The target is a tubulin/FtsZ GTPase domain-containing protein from Aliarcobacter: MKKITIVGLGNMGLNFINSVNKDFKKNISDIEINSLLLIPKELDKDFIINNIQKNHQIFVVAGLGGSTSNALIELVDILKRIDINPNVIVLKPFAFEGKEKVELANSVIEKLNDSLNNLKIFDNNDIDSLGDKNLPMKEMFTLMDKNIFEFIIKKASM

The starting design is a 69-residue minibinder: MSPIDILIRIMQAALLDETLEDTAEVLGRSRRGMEAFLKNNPNDDPKKIAKLKREFARLEKRYEELKNQ

Predicted complex (target, then binder):
Amino acid sequence: MKKITIVGLGNMGLNFINSVNKDFKKNISDIEINSLLLIPKELDKDFIINNIQKNHQIFVVAGLGGSTSNALIELVDILKRIDINPNVIVLKPFAFEGKEKVELANSVIEKLNDSLNNLKIFDNNDIDSLGDKNLPMKEMFTLMDKNIFEFIIKKASM
Amino acid sequence: MSPIDILIRIMQAALLDETLEDTAEVLGRSRRGMEAFLKNNPNDDPKKIAKLKREFARLEKRYEELKNQ
């Protein structure tokens, strides 16, 4: 049986983990799925070391553009120092959130590409292509999260 | 799709949300996005800017209606 841990970082990560636990994972029986939530301003190296299972495939999920952006770099450094090469999945901010947030997200992506083999990028700006144009906003975000989850399951099953 | 068009669509989609909690979340994001967009793009298409402000006002009204239930 494949075993994975989904590490959610910050608010996007928390919301994603909640969707996985309440809904998405209920249809998955051939993969053991564990969750770990980390708070960006309180990254605790000892907590991470003691709660990360090295025999699991590790998937880190984070939204970029805010304070979580720099915390993600720190988390990846911590994981690599304990010989874990995580699959990192990031969600780029909407362009309307402002140039500063977009530039921070792009800067972090460049740094991560230099140090990771397994970086997957999702983009909030693609949300208009996900479904019917009359969907409630909650459903549109759910479709984005579902696409991220499907990528994780597909990657874990390889 | 341009950044202003995406923001307008998000506000329109938020009007379809049925709960105070969901509407409040999108209202907060929409306000910050609109303020940032207008500051950085004061000379964008006047018709689109007018539409953006109109959709935001509709979302504020929706939020107040839900809050007062």

The binder's first helix lies across target F94, A95 and F96 and extends to target M137. In the following loop, binder D17 hydrogen-bonds to the backbone of target M137 and K138, and the second helix also touches both residues. All structures and binding outcomes here are computed predictions rather than measurements. Each variant is compared with the parent sequence, meaning the best design up to that point.

Which direction does predicted binding move with R9D?

Nowhere much, so the parent sequence stays. In the first helix, arginine rests against target K133. Aspartate gives up that contact and puts a negative charge near target D128, which binder M1 stops touching. These changes look unfavorable, so the contacts do not explain the level result.

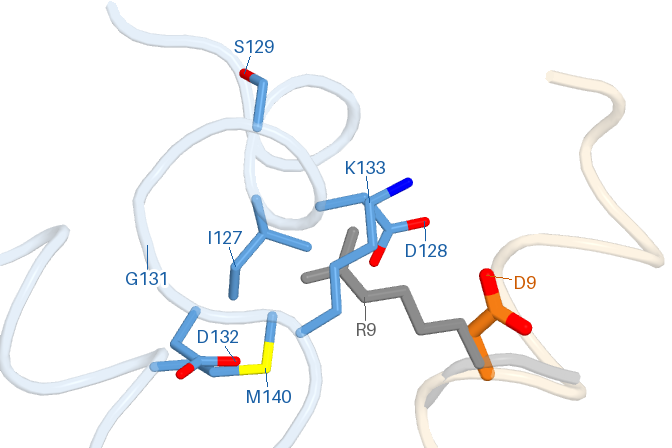
R9D near target D128, D132 and K133, with the old side chain gray, the new one orange and target residues blue. Dashes in these pictures mark polar contacts in a single prediction; a bond that most other predictions lack is treated as absent in the text.

Does I10L reduce how well the binder is expected to hold onto the target?

No, the predicted hold becomes firmer, and I10L is carried forward. This first-helix position keeps target F94 and F96 while trading M137 for I127 and M140. Elsewhere, binder A14 meets target M137, D17 meets target P136, and E25 forms a salt bridge with target K138. Leucine branches farther from the backbone than isoleucine, which may seat the helix better on this hydrophobic patch.

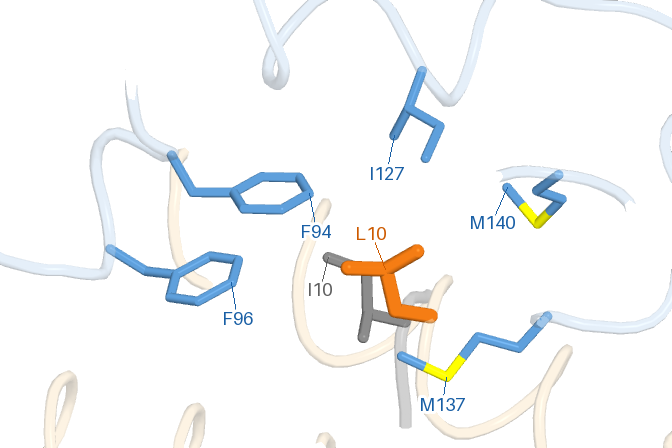
I10L among target F94, F96, I127, M137 and M140.

For modelled binding, is the L7F+V26F variant an upgrade or a downgrade?

A downgrade, and it is set aside. Position 7 in the first helix still touches target F96, and position 26 in the second still touches target M137. However, binder D17 loses target P136, R29 loses target M137, and the E25 salt bridge breaks. The rings may push their neighbors away, though neither swap can be blamed alone.

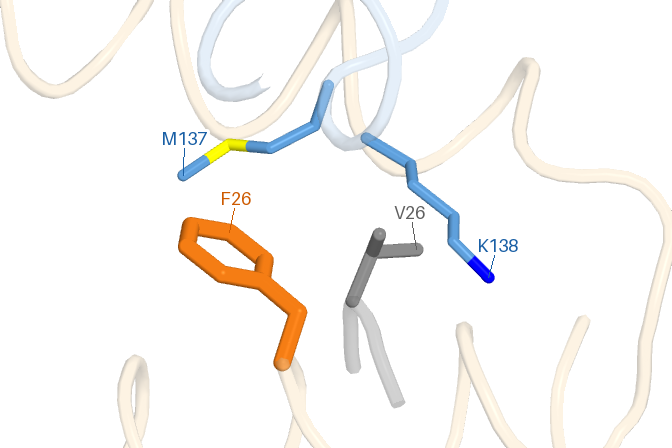
V26F beside target M137 and K138.

Is predicted binding diminished in the I6Y variant?

Yes, greatly, so I6 stays. From the first helix, isoleucine nestles against target F94, F96 and N125. With tyrosine, the binder cannot be placed reliably on the target, perhaps because the long, hydroxyl-tipped ring does not fit that space.

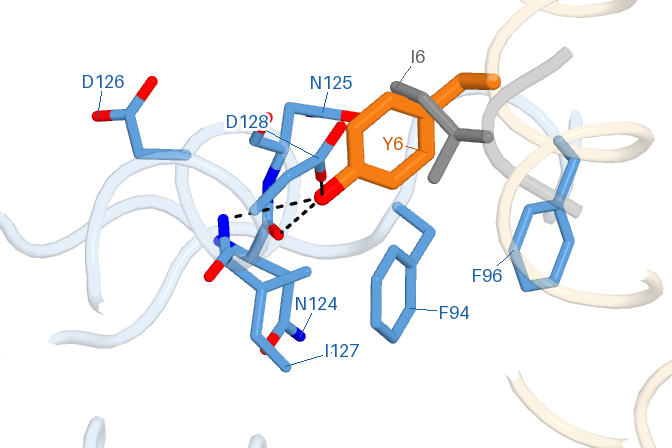
I6Y with target F94, F96 and N124 through D128.

Which way does expected binding go with L7F+D17F?

Steeply downward, and neither swap is kept. In the parent sequence, L7 touches target F96, while loop residue D17 touches target P136 and hydrogen-bonds to the M137 backbone. The variant has no dependable docked structure. A phenylalanine side chain cannot make that hydrogen bond, but bulk at position 7 may also contribute.

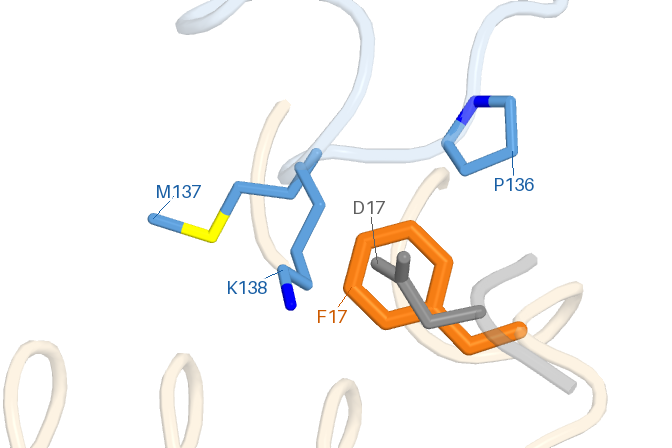
D17F, laid onto the parent sequence's pose, beside target P136, M137 and K138.

Does P3L+L7D loosen the binder's modelled hold?

Yes, severely, and the pair is dropped. In the first helix, P3 touches target A95 and F96, and L7 shares that same ring. After the swaps, the binder's placement is uncertain. A charge beside a hydrophobic ring is plausibly costly, although its effect cannot be separated from losing proline.

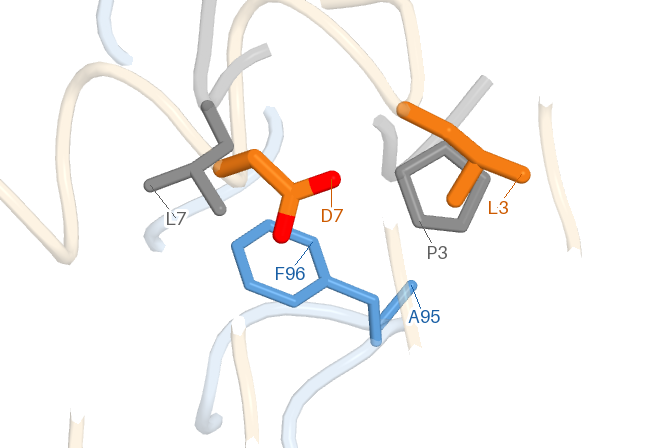
P3L+L7D next to target A95 and F96.

Is L7Y an upgrade or a downgrade for predicted binding?

A large downgrade, so leucine remains. Its contact with target F96 gives way to a complex too uncertain to interpret. This time position 7 changes alone, suggesting that tyrosine's size or polar tip is poorly tolerated there.

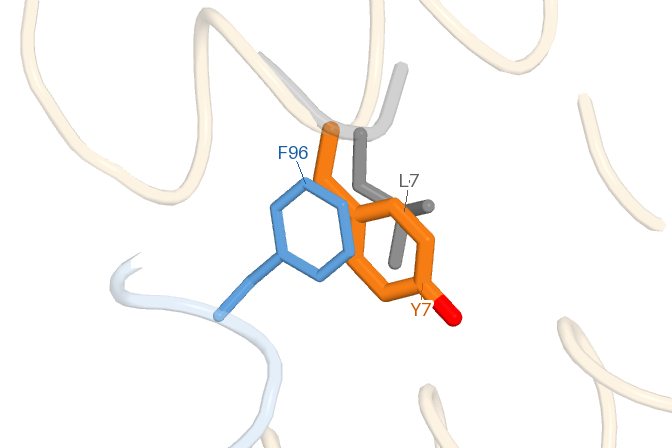
L7Y beside target F96.

Is computed binding diminished in the N41F variant?

No, it is greatly enhanced, and N41F joins I10L in the parent sequence. Asparagine, in the loop after the second helix, only grazes target F96, whereas phenylalanine settles against it. The likely benefit is that a nonpolar ring covers hydrophobic surface that the small polar side chain leaves open.

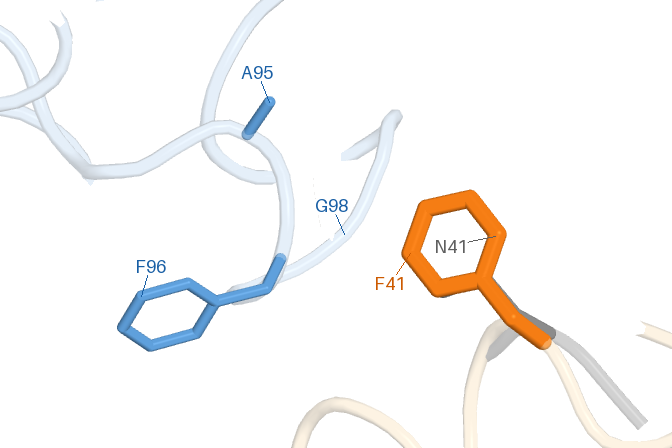
N41F near target A95, F96 and G98.

Which direction does modelled binding move with R9I+A36Y?

Far downward, and both swaps are discarded. In this parent sequence, R9 forms a salt bridge with target D128, hydrogen-bonds to the K133 backbone and touches K133 and M140. Binder A36, in the second helix, just brushes target F96 and E97. No trustworthy arrangement emerges for the variant; lost polar bonds, crowding by tyrosine or both could be responsible.

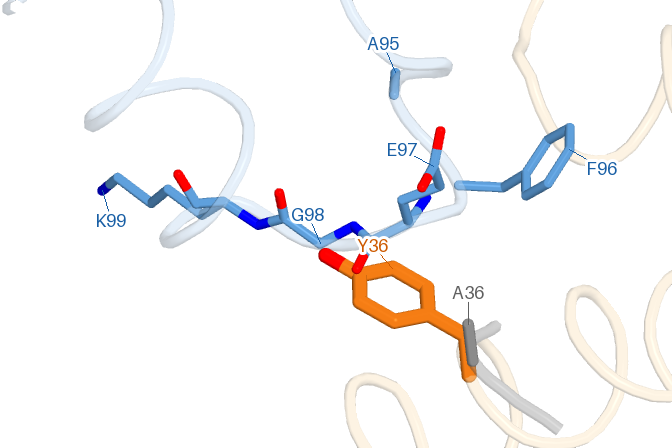
A36Y, laid onto the parent sequence's pose, near target A95 through K99.

Does L7W reduce the binder's expected grip on the target?

Yes, by a lot, and L7 is retained. Leucine lies against target F96, but with tryptophan the binder finds no convincing position. Since tyrosine behaves likewise, limited room seems a better explanation than the hydroxyl alone.

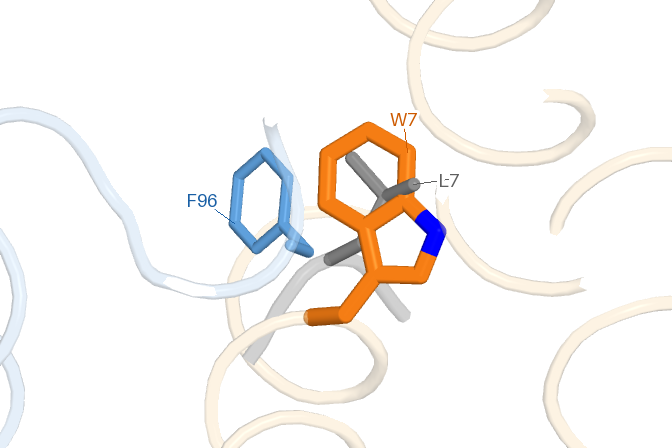
L7W next to target F96.

For computed binding, is A36M a step up or a step down?

Neither; it is a sideways move and is not adopted. Alanine skims target F96 and E97, while methionine makes fuller contact with E97. Leaning on a charged residue probably buries little useful hydrophobic surface.

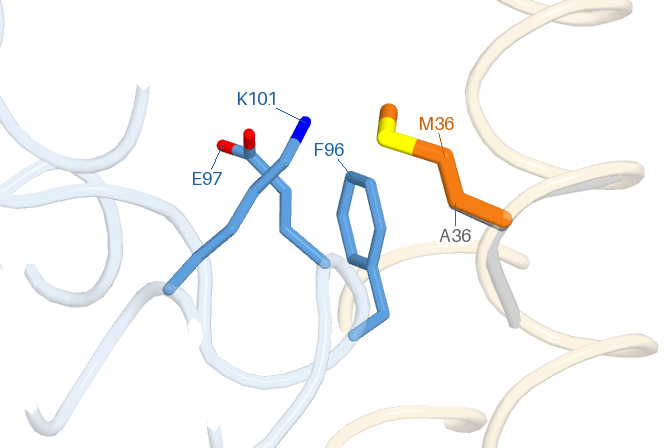
A36M with target F96, E97 and K101.

Is predicted binding diminished in the D17E+R29Y variant?

No, it is enhanced, and both swaps enter the parent sequence. Glutamate keeps the loop's contact with target P136 and its hydrogen bonds to the M137 and K138 backbone, and now also lies along K138. In the second helix, tyrosine touches target M137 and F141, as arginine does. Binder L16 gains target L135 and V26 gains target K138, while N40 loses a hydrogen bond to the target E97 backbone. The acid's longer reach or the ring's fit to nonpolar neighbors could help, but neither is tested alone.

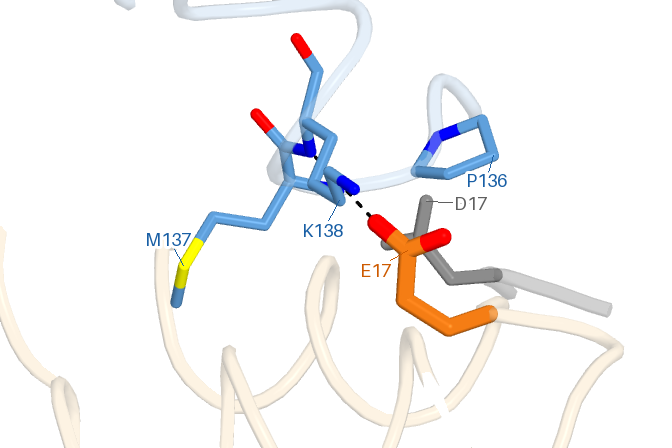
D17E beside target P136, M137 and K138.

Where does expected binding go with A14F?

Sharply downward, so alanine stays. Either side chain touches target M137 from the first helix, but with phenylalanine, binder A13 loses both its contact and its backbone hydrogen bond with M137, and L10 loses target M140. The ring seems to prop the helix away from the surface.

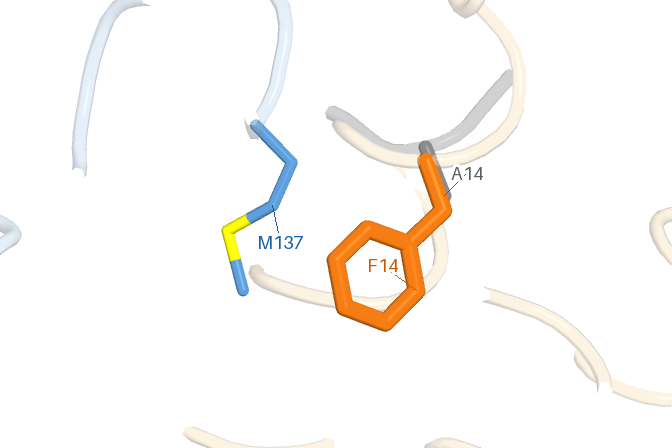
A14F next to target M137.

Does D22I weaken the predicted hold?

Yes, the hold is reduced, and D22 is kept. Isoleucine still touches target K138 from the second helix but cannot form aspartate's salt bridge. Binder E25 and V26 also lose their close fit against K138, and L10 loses target M140. The charge pair probably helps position this part of the binder.

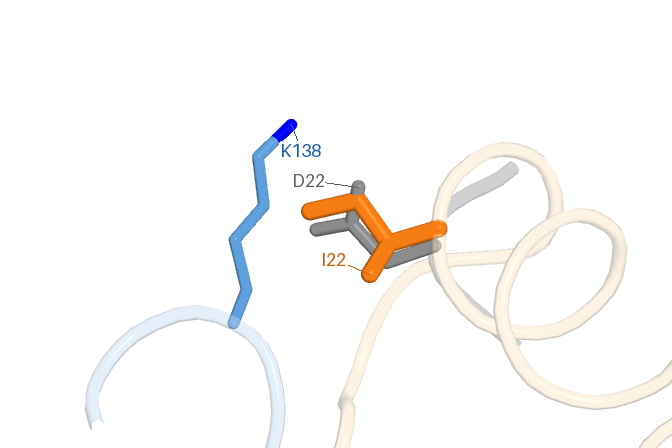
D22I beside target K138.

For modelled binding, is the P3V variant an upgrade or a downgrade?

Neither, and proline stays. Valine covers the same target residues, A95 and F96. Binder Y29 gains contact with F96 as I6 and F41 lose it, a reshuffling with little apparent net effect.

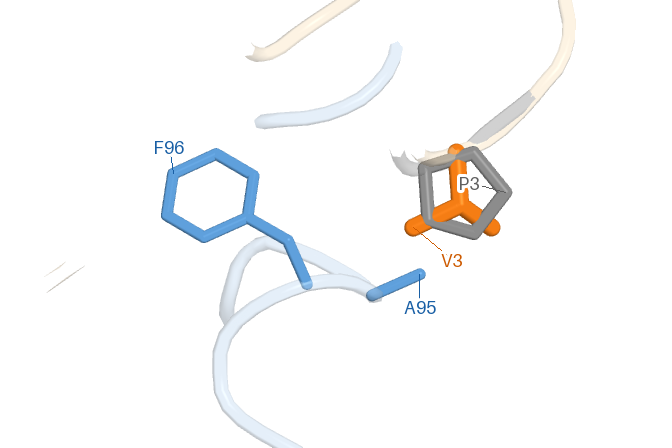
P3V near target A95 and F96.

Is computed binding diminished with E17M?

Yes, heavily, so E17 remains. Methionine touches target P136, M137 and K138 but lacks glutamate's hydrogen bonds to their backbone at M137 and K138. Binder L10 and A14 lose target M137 and L16 loses target L135, though R9 gains a hydrogen bond to the target D132 backbone. Nonpolar contact apparently cannot replace the carboxylate's anchoring.

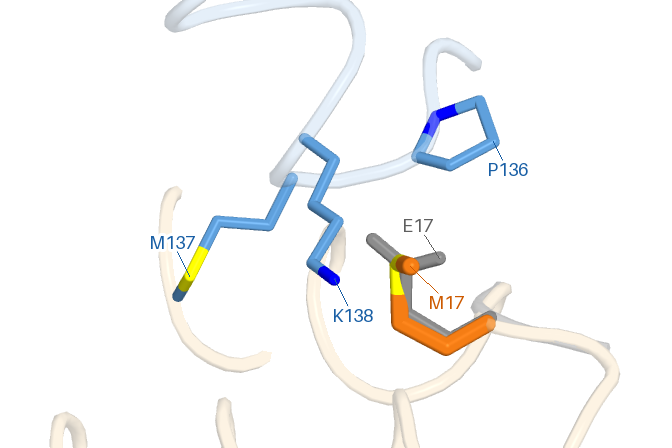
E17M with target P136, M137 and K138.

Which direction does predicted binding move with L16F?

It stays about flat, and the swap is not kept. At the end of the first helix, leucine touches the target loop at N134, L135 and P136. Phenylalanine retains N134 and P136, suggesting room for a ring here but little to gain from one.

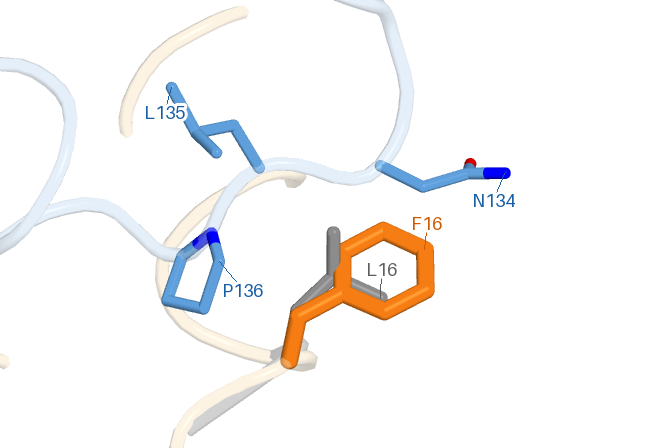
L16F along target N134, L135 and P136.

Does L10R reduce how well the binder is expected to hold on?

Yes, so leucine stays. Arginine still reaches target F94, F96 and M137, and exchanges M140 for F141. The contacts look similar, but burying a charge among these nonpolar side chains is probably costly.

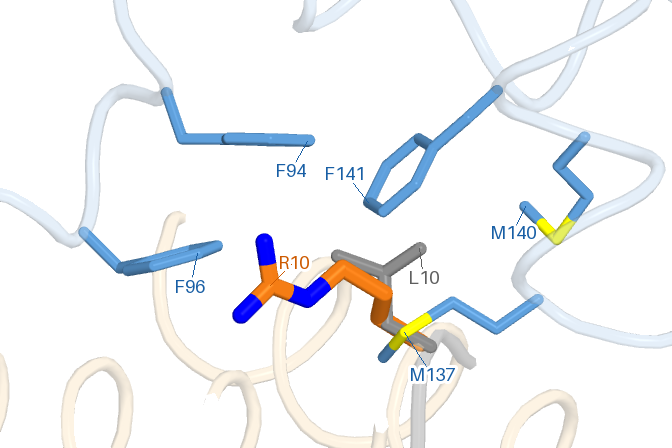
L10R among target F94, F96, M137, M140 and F141.

The best design overall carries I10L+D17E+R29Y+N41F and is predicted to bind far better than the start, with a confidently modelled interface: MSPIDILIRLMQAALLEETLEDTAEVLGYSRRGMEAFLKNFPNDDPKKIAKLKREFARLEKRYEELKNQ

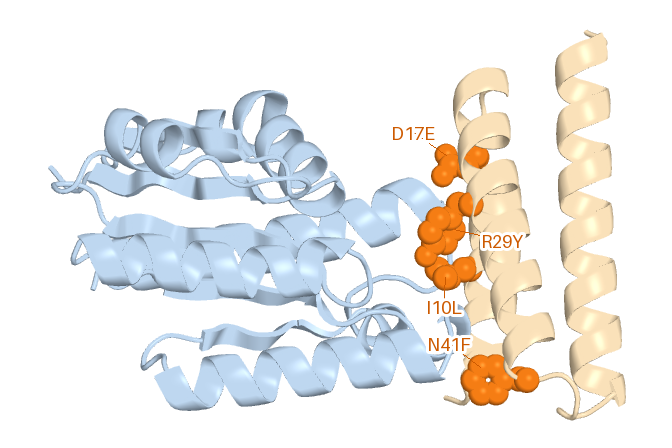
The whole final complex, with the target pale blue, the binder pale orange and the side chains of I10L+D17E+R29Y+N41F as orange spheres.

What, then, does this target want from a binder?

The predictions favor well-fitted nonpolar cover over target F94, F96, M137 and M140. On the binder, that means isoleucine at 6, leucine at 7 and 10, and phenylalanine at 41, with F37 also meeting target F96 through contact and a backbone hydrogen bond. A small residue at 14 appears to let binder A13 hydrogen-bond to the target M137 backbone.

Around target K138, the predictions favor acids: one at binder position 17 to accept hydrogen bonds from the target backbone, and D22 for a salt bridge, accompanied by E25. Glutamate at 17 and tyrosine at 29 are supported only as a pair. Binder positions 3, 9, 16 and 36 each tolerate the single swap tried there, without predicted gain.

The predictions argue against large aromatic side chains at binder positions 6, 7 and 14, a positive charge at 10, and nonpolar replacements for the acids at 17 and 22. Added bulk looks most useful where a hydrophobic target surface is only lightly touched, as at position 41, and risky where the binder already fits closely.